The Toprim domain of RecR from Levilactobacillus brevis poses a problem of mixed chemistry. The site is mostly helical, with a stretch of loop, and sets hydrophobic side chains among amides and charges of both signs. A binder must cover the greasy parts without stranding the polar ones.

The target sequence is: THVLVVEQPKDIMVMEKMKEYHGLYHVLHGVMSPIEGKGPEDLNIASLINRLQQNPNIKEVIIATNATPEGEATAMYLSRLIKPAGIKVTRLAHGLS

The starting antibody Fv is: VH: EVQLLESGGGLVQPGGSLRLSCAASGFTFNDYLMSWVRQAPGKGLEWVSAIGVNSGNTYYADSVKGRFTISRDNSKNTLYLQMNSLRAEDTAVYYCARALFAIIKYFDLWGRGTLVTVSS VL: QSVLTQPPSVSAAPGQKVTISCSGSSSNDIDEFLSWYQQLPGTAPKLLIYDISWRKSGIPDRFSGSKSGTSATLGITGLQTGDEADYYCGTGDYRGNAVVFGGGTKLTVL

Predicted structure:
Amino acid sequence: THVLVVEQPKDIMVMEKMKEYHGLYHVLHGVMSPIEGKGPEDLNIASLINRLQQNPNIKEVIIATNATPEGEATAMYLSRLIKPAGIKVTRLAHGLS
Amino acid sequence: EVQLLESGGGLVQPGGSLRLSCAASGFTFNDYLMSWVRQAPGKGLEWVSAIGVNSGNTYYADSVKGRFTISRDNSKNTLYLQMNSLRAEDTAVYYCARALFAIIKYFDLWGRGTLVTVSS
Amino acid sequence: QSVLTQPPSVSAAPGQKVTISCSGSSSNDIDEFLSWYQQLPGTAPKLLIYDISWRKSGIPDRFSGSKSGTSATLGITGLQTGDEADYYCGTGDYRGNAVVFGGGTKLTVL
């Protein structure tokens, strides 16, 4: 089972219109942004980690944050946090926008 | 309001046993990895043990493996540490701690601690 | 098994800056998940900094964290008498199975 991680709820609609992904979604509600004062604890990261821990059948997390400096930094942070748990982490090459 | 409260500390002789409890309130206990960290008088912090959200994953420092057992009761929002075969070097304040991201890397909430003294 | 080395004590006057180092035994011992804790006298530890440099919510920006090579550093500017405390670094192992703390640094504000 897969979880696709997106920045905003609207990103789910974009992905659903493509009809190529049929797994679960997780919405971060933002990205890490030093300028806006948003750090990792301001995002829905704790809930993602809890979800992964409570659902051991989830074997892959696909990170679909936008291809911006903030989106890439967020993807790198999540990868570093999740990979040690033995879960496959994949970065979507171009994000959703 | 968000807090951890340890209990069960006391004086015990070497070779004895003691069970510590940590009552959690103000947050969804079931969602968090929980840990015990101890501090001998006048000394630094030493991680002791941790237990995952799904109960099956327990972790122990080498110094306590085989002697201490961590457990949790999610229906009572309570973390436990069963300490057997106690030694003088186990004398410490024992802190209950909550992991920031539900993994054992950072502890963002700590209790006030409970003192365990192992002495003849 | 990593060993994290901190100086036993540091001191500075109010209003000054101080740094507290945390060093591994080799260049690969400090990972990206290193954290800093403050323990005021007679109290439990409090998380200040996680992931090398991210401040926990509510921590003033006078506290900062950084990493260079084999060392992580906690910086405190504008020292106040209330900053007098013990400071610990901590890091998880790369598999997430354990935590190692440094030996602690006593900060005295003169």

Nothing here is measured in a laboratory: every structure and outcome is computed. Numbering runs sequentially along each chain. Binder residues are labelled heavy or light, and all others belong to the target. Each round is compared with the parent sequence, the best design up to that point.

Round 1 combines heavy Phe101→Leu in CDR-H3 with light Ser57→Asn in CDR-L2. The starting design has no dependable placement on the target, so neither old residue has known contacts. Predicted binding seems stronger than for the parent sequence, and both substitutions stay. Light Asn57 hydrogen-bonds to Glu41 and Asp42, while heavy Leu101 finds no lasting partner. The amide may help locate the binder, though neither change is tested alone.

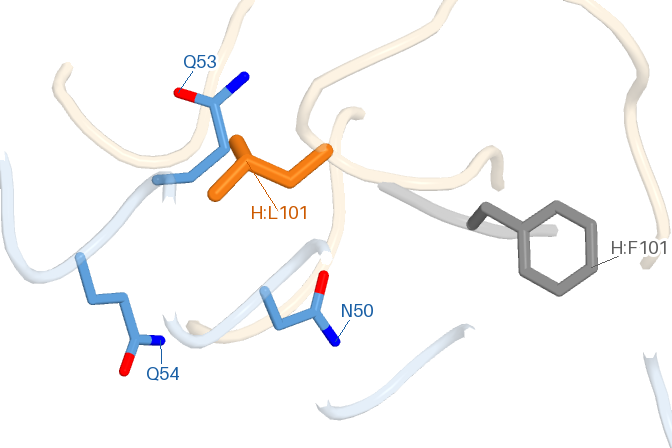
Heavy Phe101→Leu near target Asn50, Gln53 and Gln54, with the old side chain gray, the new one orange and target residues blue. Throughout, dashed lines are the polar contacts of just the one model drawn; the text goes by what most predictions agree on, which may be fewer bonds.

Round 2 makes heavy Gly52→Asn in CDR-H2 and heavy Leu100→Pro in CDR-H3. The glycine has no regular contact, and the leucine grazes Ala46. With both made, binding is predicted to be better, and the pair is kept. Heavy Asn52 only brushes Gln53, and heavy Pro100 still grazes Ala46. Elsewhere, heavy Val53 meets Gln54 and light Phe33 meets Tyr77, while light Tyr50 loses a hydrogen bond to Glu41 and light Tyr94 leaves Pro84. The benefit may be indirect, through loop shape.

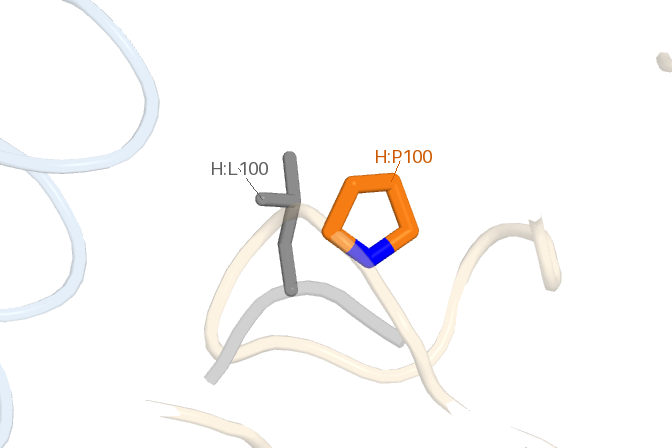
Heavy Leu100→Pro, with no target residue near enough to draw.

Round 3 tries heavy Val53→Ile, where the valine rests against Gln54. The modelled interaction strengthens, and the isoleucine is carried forward. It lies against Asn50, Gln53 and Gln54, and the backbone of heavy Asp31 gains a hydrogen bond to Asn50. The extra carbon probably fills space along these amide side chains, which offer packing surface despite their polar tips.

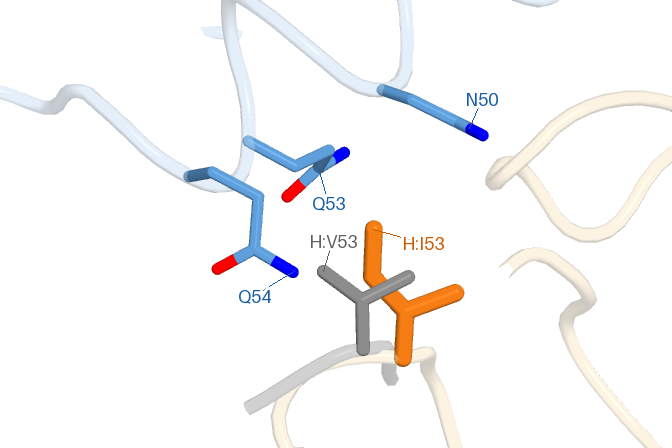
Heavy Val53→Ile beside target Asn50, Gln53 and Gln54.

Round 4 pairs heavy Asp31→Lys in CDR-H1 with light Asp51→Trp in CDR-L2. Heavy Asp31 has its backbone bond to Asn50, and light Asp51 both touches and hydrogen-bonds to Tyr77. Predicted binding is severely impaired, so the parent sequence stands. The variant has no reliable placement. A bulky indole may be a poor replacement for a small acceptor beside Tyr77, but the lysine could also contribute.

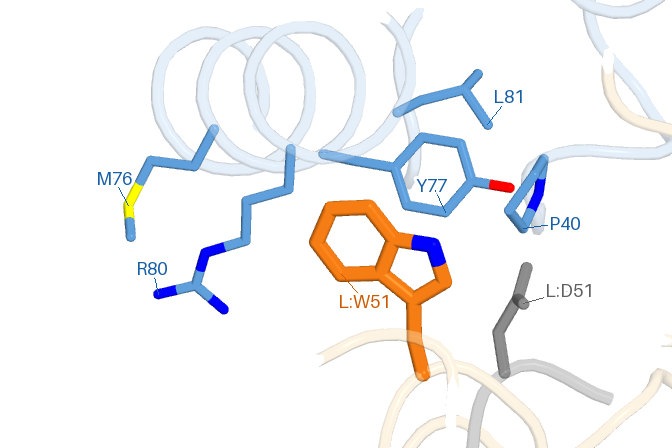
Light Asp51→Trp among target Pro40, Tyr77, Arg80 and Leu81.

Round 5 introduces heavy Tyr106→Arg at a CDR-H3 position with no persistent target contact. Computed binding rises, and this variant becomes the parent sequence. The arginine forms a salt bridge with Glu41. Light Asn57 gives up its contacts with that glutamate, and light Tyr94 returns to Pro84. A long cation plausibly suits the carboxylate better than the neutral amide it supersedes.

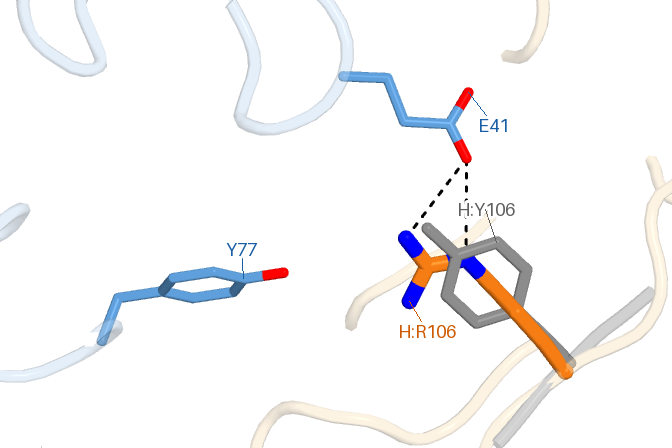
Heavy Tyr106→Arg with target Glu41 and Tyr77.

Round 6 combines heavy Asn52→Asp with light Tyr50→Lys. The asparagine skims Gln53, while the tyrosine, a framework residue, lies against Pro40 and Glu41 and hydrogen-bonds to the Glu41 backbone. The model suggests far lower affinity, and neither change is kept. No settled complex emerges. Losing the ring is the likelier cause, despite the added positive charge, though the aspartate's share is unknown.

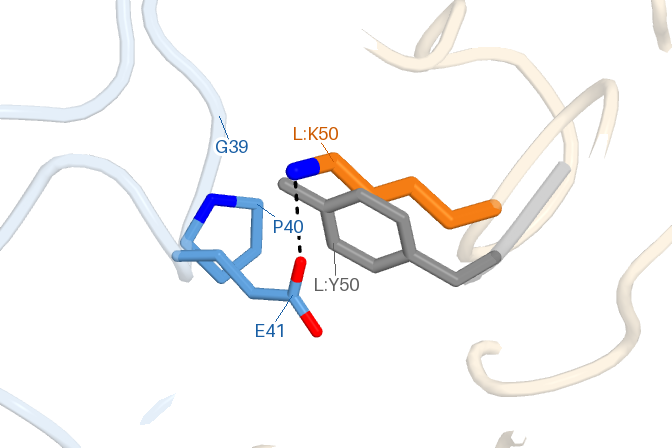
Light Tyr50→Lys by target Gly39, Pro40 and Glu41.

Round 7 makes heavy Pro100→Leu and light Lys56→Leu. The proline lightly touches Glu41 and Ala46, and the lysine, in CDR-L2, forms a salt bridge with Glu41. Predicted binding seems much weaker than for the parent sequence, which stays. The binder's position becomes uncertain. Leucine cannot supply the ion pair, and removing proline may loosen CDR-H3, so either could be responsible.

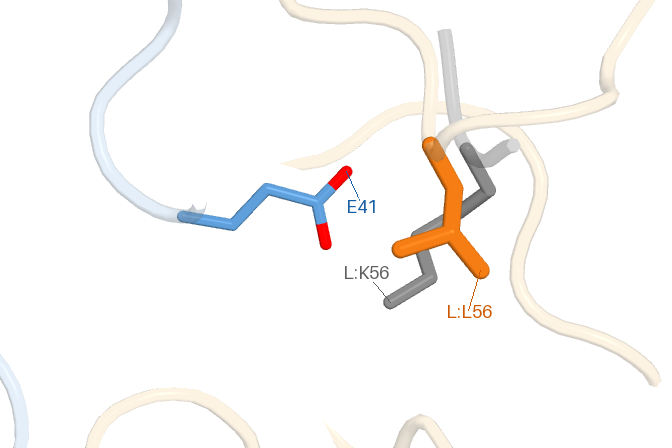
Light Lys56→Leu near target Glu41.

Round 8 tests light Tyr94→Lys in CDR-L3, where the ring sits against Pro84. Binding is expected to be comparable, and the tyrosine remains. The lysine makes no sustained contact, while light Trp54 picks up Ser33. The Pro84 contact appears dispensable, unless that gain offsets its loss.

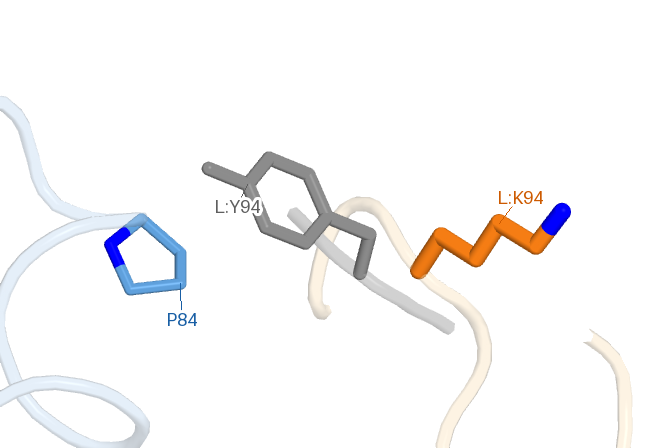
Light Tyr94→Lys near target Pro84.

Round 9 tries heavy Asp31→Glu, at the residue whose backbone bonds to Asn50. The modelled interaction persists essentially unaltered, and the parent sequence is retained. Glutamate makes the same bond, presumably because a main-chain contact depends little on side-chain length.

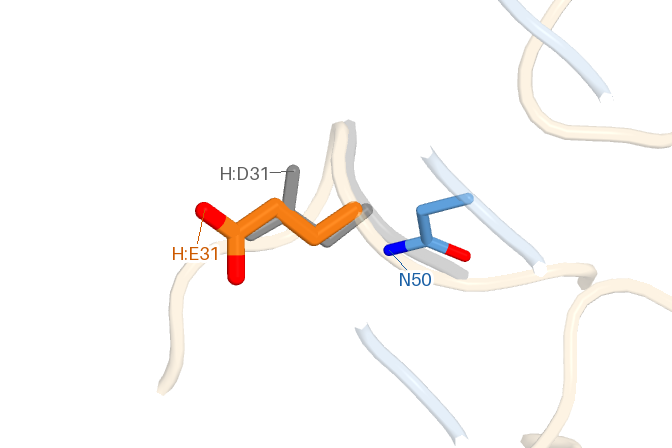
Heavy Asp31→Glu beside target Asn50.

Round 10 pairs heavy Arg106→Leu with light Tyr50→Glu. The arginine ion-pairs with Glu41, and the tyrosine covers Pro40 and Glu41. Predicted binding is badly impaired, and the pair is discarded. No trustworthy arrangement results. Removing a cation and a ring while adding an acid near Glu41 is probably unfavorable on each score, but the effects cannot be separated.

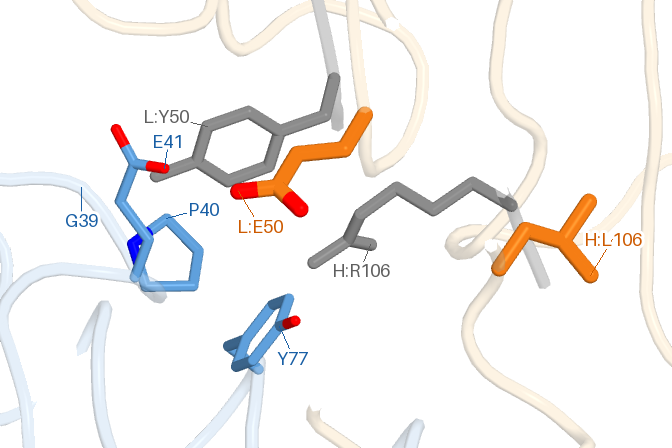
Light Tyr50→Glu and heavy Arg106→Leu with target Pro40, Glu41 and Tyr77.

Round 11 combines light Phe33→Tyr in CDR-L1 with light Tyr50→Arg. The phenylalanine nestles against Tyr77, Arg80 and Leu81, and the tyrosine against Pro40 and Glu41. Computed binding drops steeply, leaving the parent sequence in place. The complex is again poorly defined. Positive charge seems not to replace the ring at light 50, although the new hydroxyl at light 33 could also be costly.

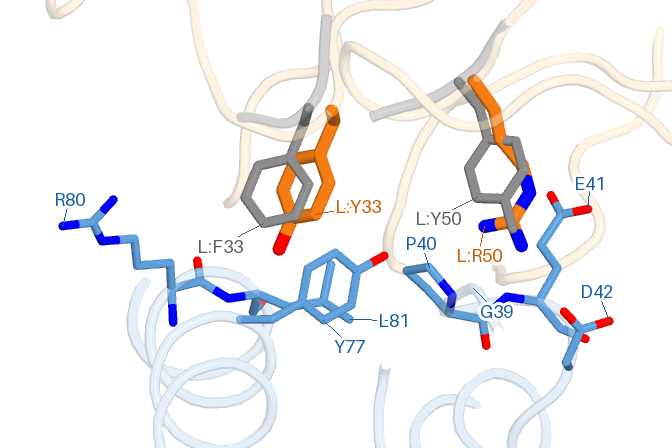
Light Phe33→Tyr and light Tyr50→Arg around target Pro40, Glu41, Tyr77, Arg80 and Leu81.

Round 12 makes light Tyr50→Gly alone, removing the side chain that meets Pro40 and Glu41. The model puts affinity far lower than before, so the tyrosine stays. The binder has no convincing placement. This isolates the position and suggests that losing the ring and its hydroxyl could by itself explain the earlier results with lysine, glutamate and arginine.

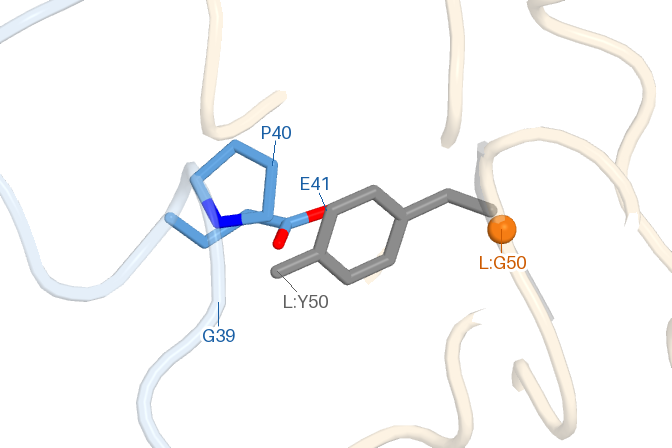
Light Tyr50→Gly by target Gly39, Pro40 and Glu41.

Round 13 tests light Asp51→Val, at the hydrogen-bond partner of Tyr77. Predicted binding seems far weaker than for the parent sequence, and the aspartate is kept. No dependable complex forms in the model. Valine is similar in size but cannot accept a hydrogen bond, so polarity probably matters here, which also fits the tryptophan result.

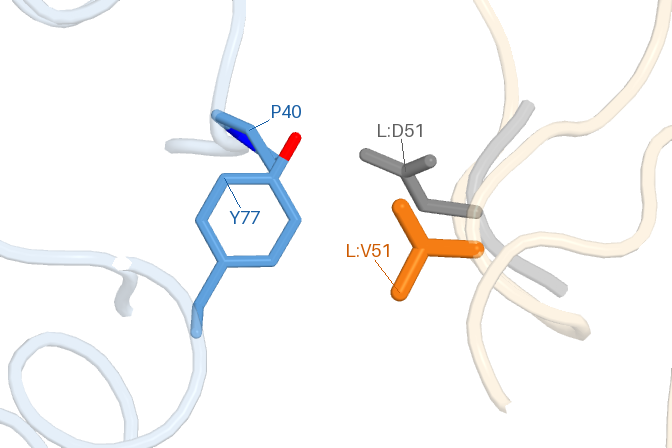
Light Asp51→Val with target Pro40 and Tyr77.

Round 14 tries heavy Ile103→Tyr in CDR-H3, where the isoleucine lies against Ile49 and Leu81. Binding is predicted to be poorer, and the substitution is dropped. The tyrosine keeps those partners and reaches Gln53, Ile82 and Ala85. Heavy Asn52 gains a hydrogen bond to Gln53, and heavy Leu101 and heavy Ile104 meet Ile45 and Leu81 respectively. However, heavy Ala102 loses its backbone bond to Gln53, and heavy Arg106 its salt bridge. The larger ring probably shifts the loop, buying surface at the cost of polar anchors.

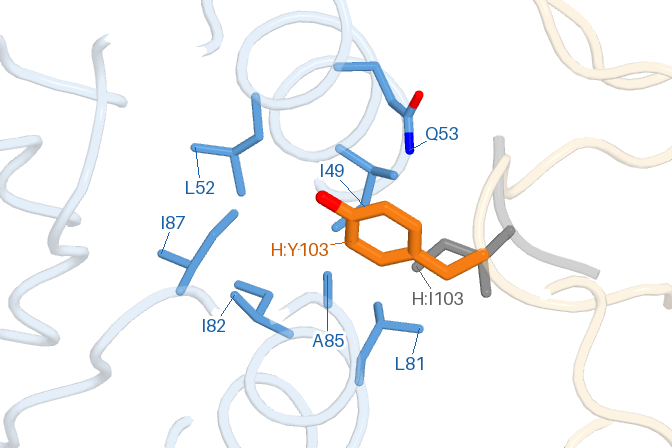
Heavy Ile103→Tyr among target Ile49, Gln53, Leu81, Ile82 and Ala85.

Round 15 pairs heavy Ala102→Gly with light Asp51→Ser. The alanine's backbone bonds to Gln53, and the aspartate bonds to Tyr77. The modelled interaction weakens sharply, and neither substitution is adopted. The binder's placement is unresolved. Serine may be too short or too weak an acceptor to replace the carboxylate, and glycine may also make CDR-H3 more flexible.

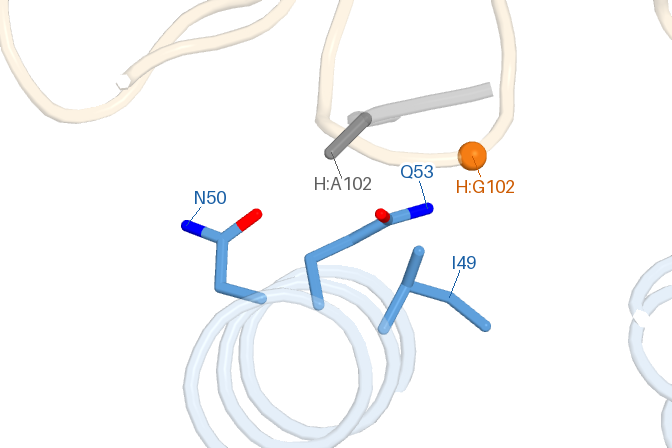
Heavy Ala102→Gly near target Ile49, Asn50 and Gln53.

Round 16 combines heavy Ile53→Val with light Tyr50→Gln. The isoleucine spans Asn50, Gln53 and Gln54, and the tyrosine covers Pro40 and Glu41. Predicted binding is greatly impaired, so the parent sequence stands. The valine touches only Asn50, while the glutamine hydrogen-bonds to Glu41 without the ring's packing. Both changes probably contribute, given rounds 3 and 12.

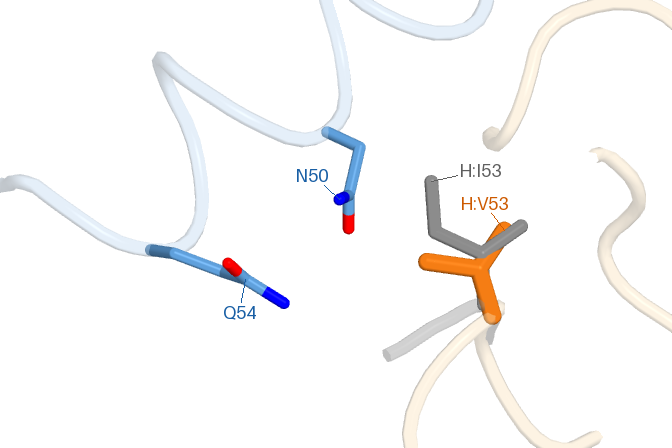
Heavy Ile53→Val with target Asn50 and Gln54.

The best design overall comes from round 5 and carries heavy Gly52→Asn, Val53→Ile, Leu100→Pro, Phe101→Leu and Tyr106→Arg, plus light Ser57→Asn. It has a well-defined modelled interface and is predicted to bind far better than the start.

Its sequence is: VH: EVQLLESGGGLVQPGGSLRLSCAASGFTFNDYLMSWVRQAPGKGLEWVSAININSGNTYYADSVKGRFTISRDNSKNTLYLQMNSLRAEDTAVYYCARAPLAIIKRFDLWGRGTLVTVSS VL: QSVLTQPPSVSAAPGQKVTISCSGSSSNDIDEFLSWYQQLPGTAPKLLIYDISWRKNGIPDRFSGSKSGTSATLGITGLQTGDEADYYCGTGDYRGNAVVFGGGTKLTVL

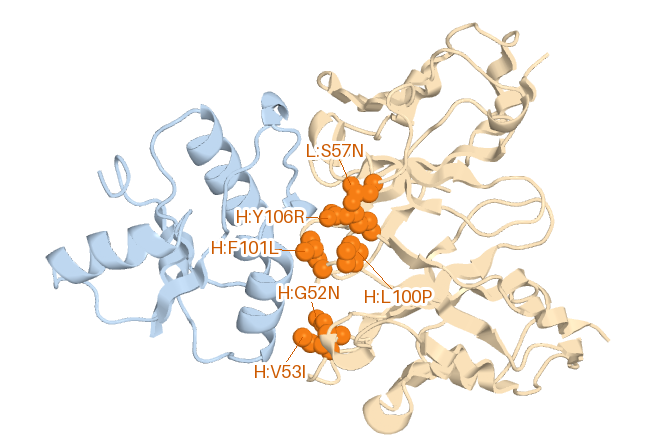
The final complex, with the target pale blue, the binder pale orange and side chains that differ from the start as orange spheres.

For this target, the predictions favor tyrosine at light 50 against Pro40 and Glu41, and aspartate at light 51 facing Tyr77. Glu41 is best served by cations, with arginine at heavy 106 and, on less direct evidence, lysine at light 56. Heavy Asp108 sits near that same glutamate, a possible repulsion that remains untested. Isoleucine is preferred at heavy 53 along Asn50, Gln53 and Gln54, and at heavy 103 against Ile49 and Leu81.

Supporting contacts, none tested singly, include heavy Leu101 on Ala46 and Leu81, the heavy Ala102 backbone bond to Gln53, light Phe33 on Tyr77, Arg80 and Leu81, the light Glu32 salt bridge to Arg80, and light Trp54 across Met32, Pro34 and Lys38 to Pro40. Heavy 31 tolerates either acid, and light 94 tolerates lysine. The predictions argue against removing the ring at light 50, making light 51 hydrophobic, stripping positive charge from around Glu41, or adding bulk at heavy 103 at the expense of nearby polar bonds.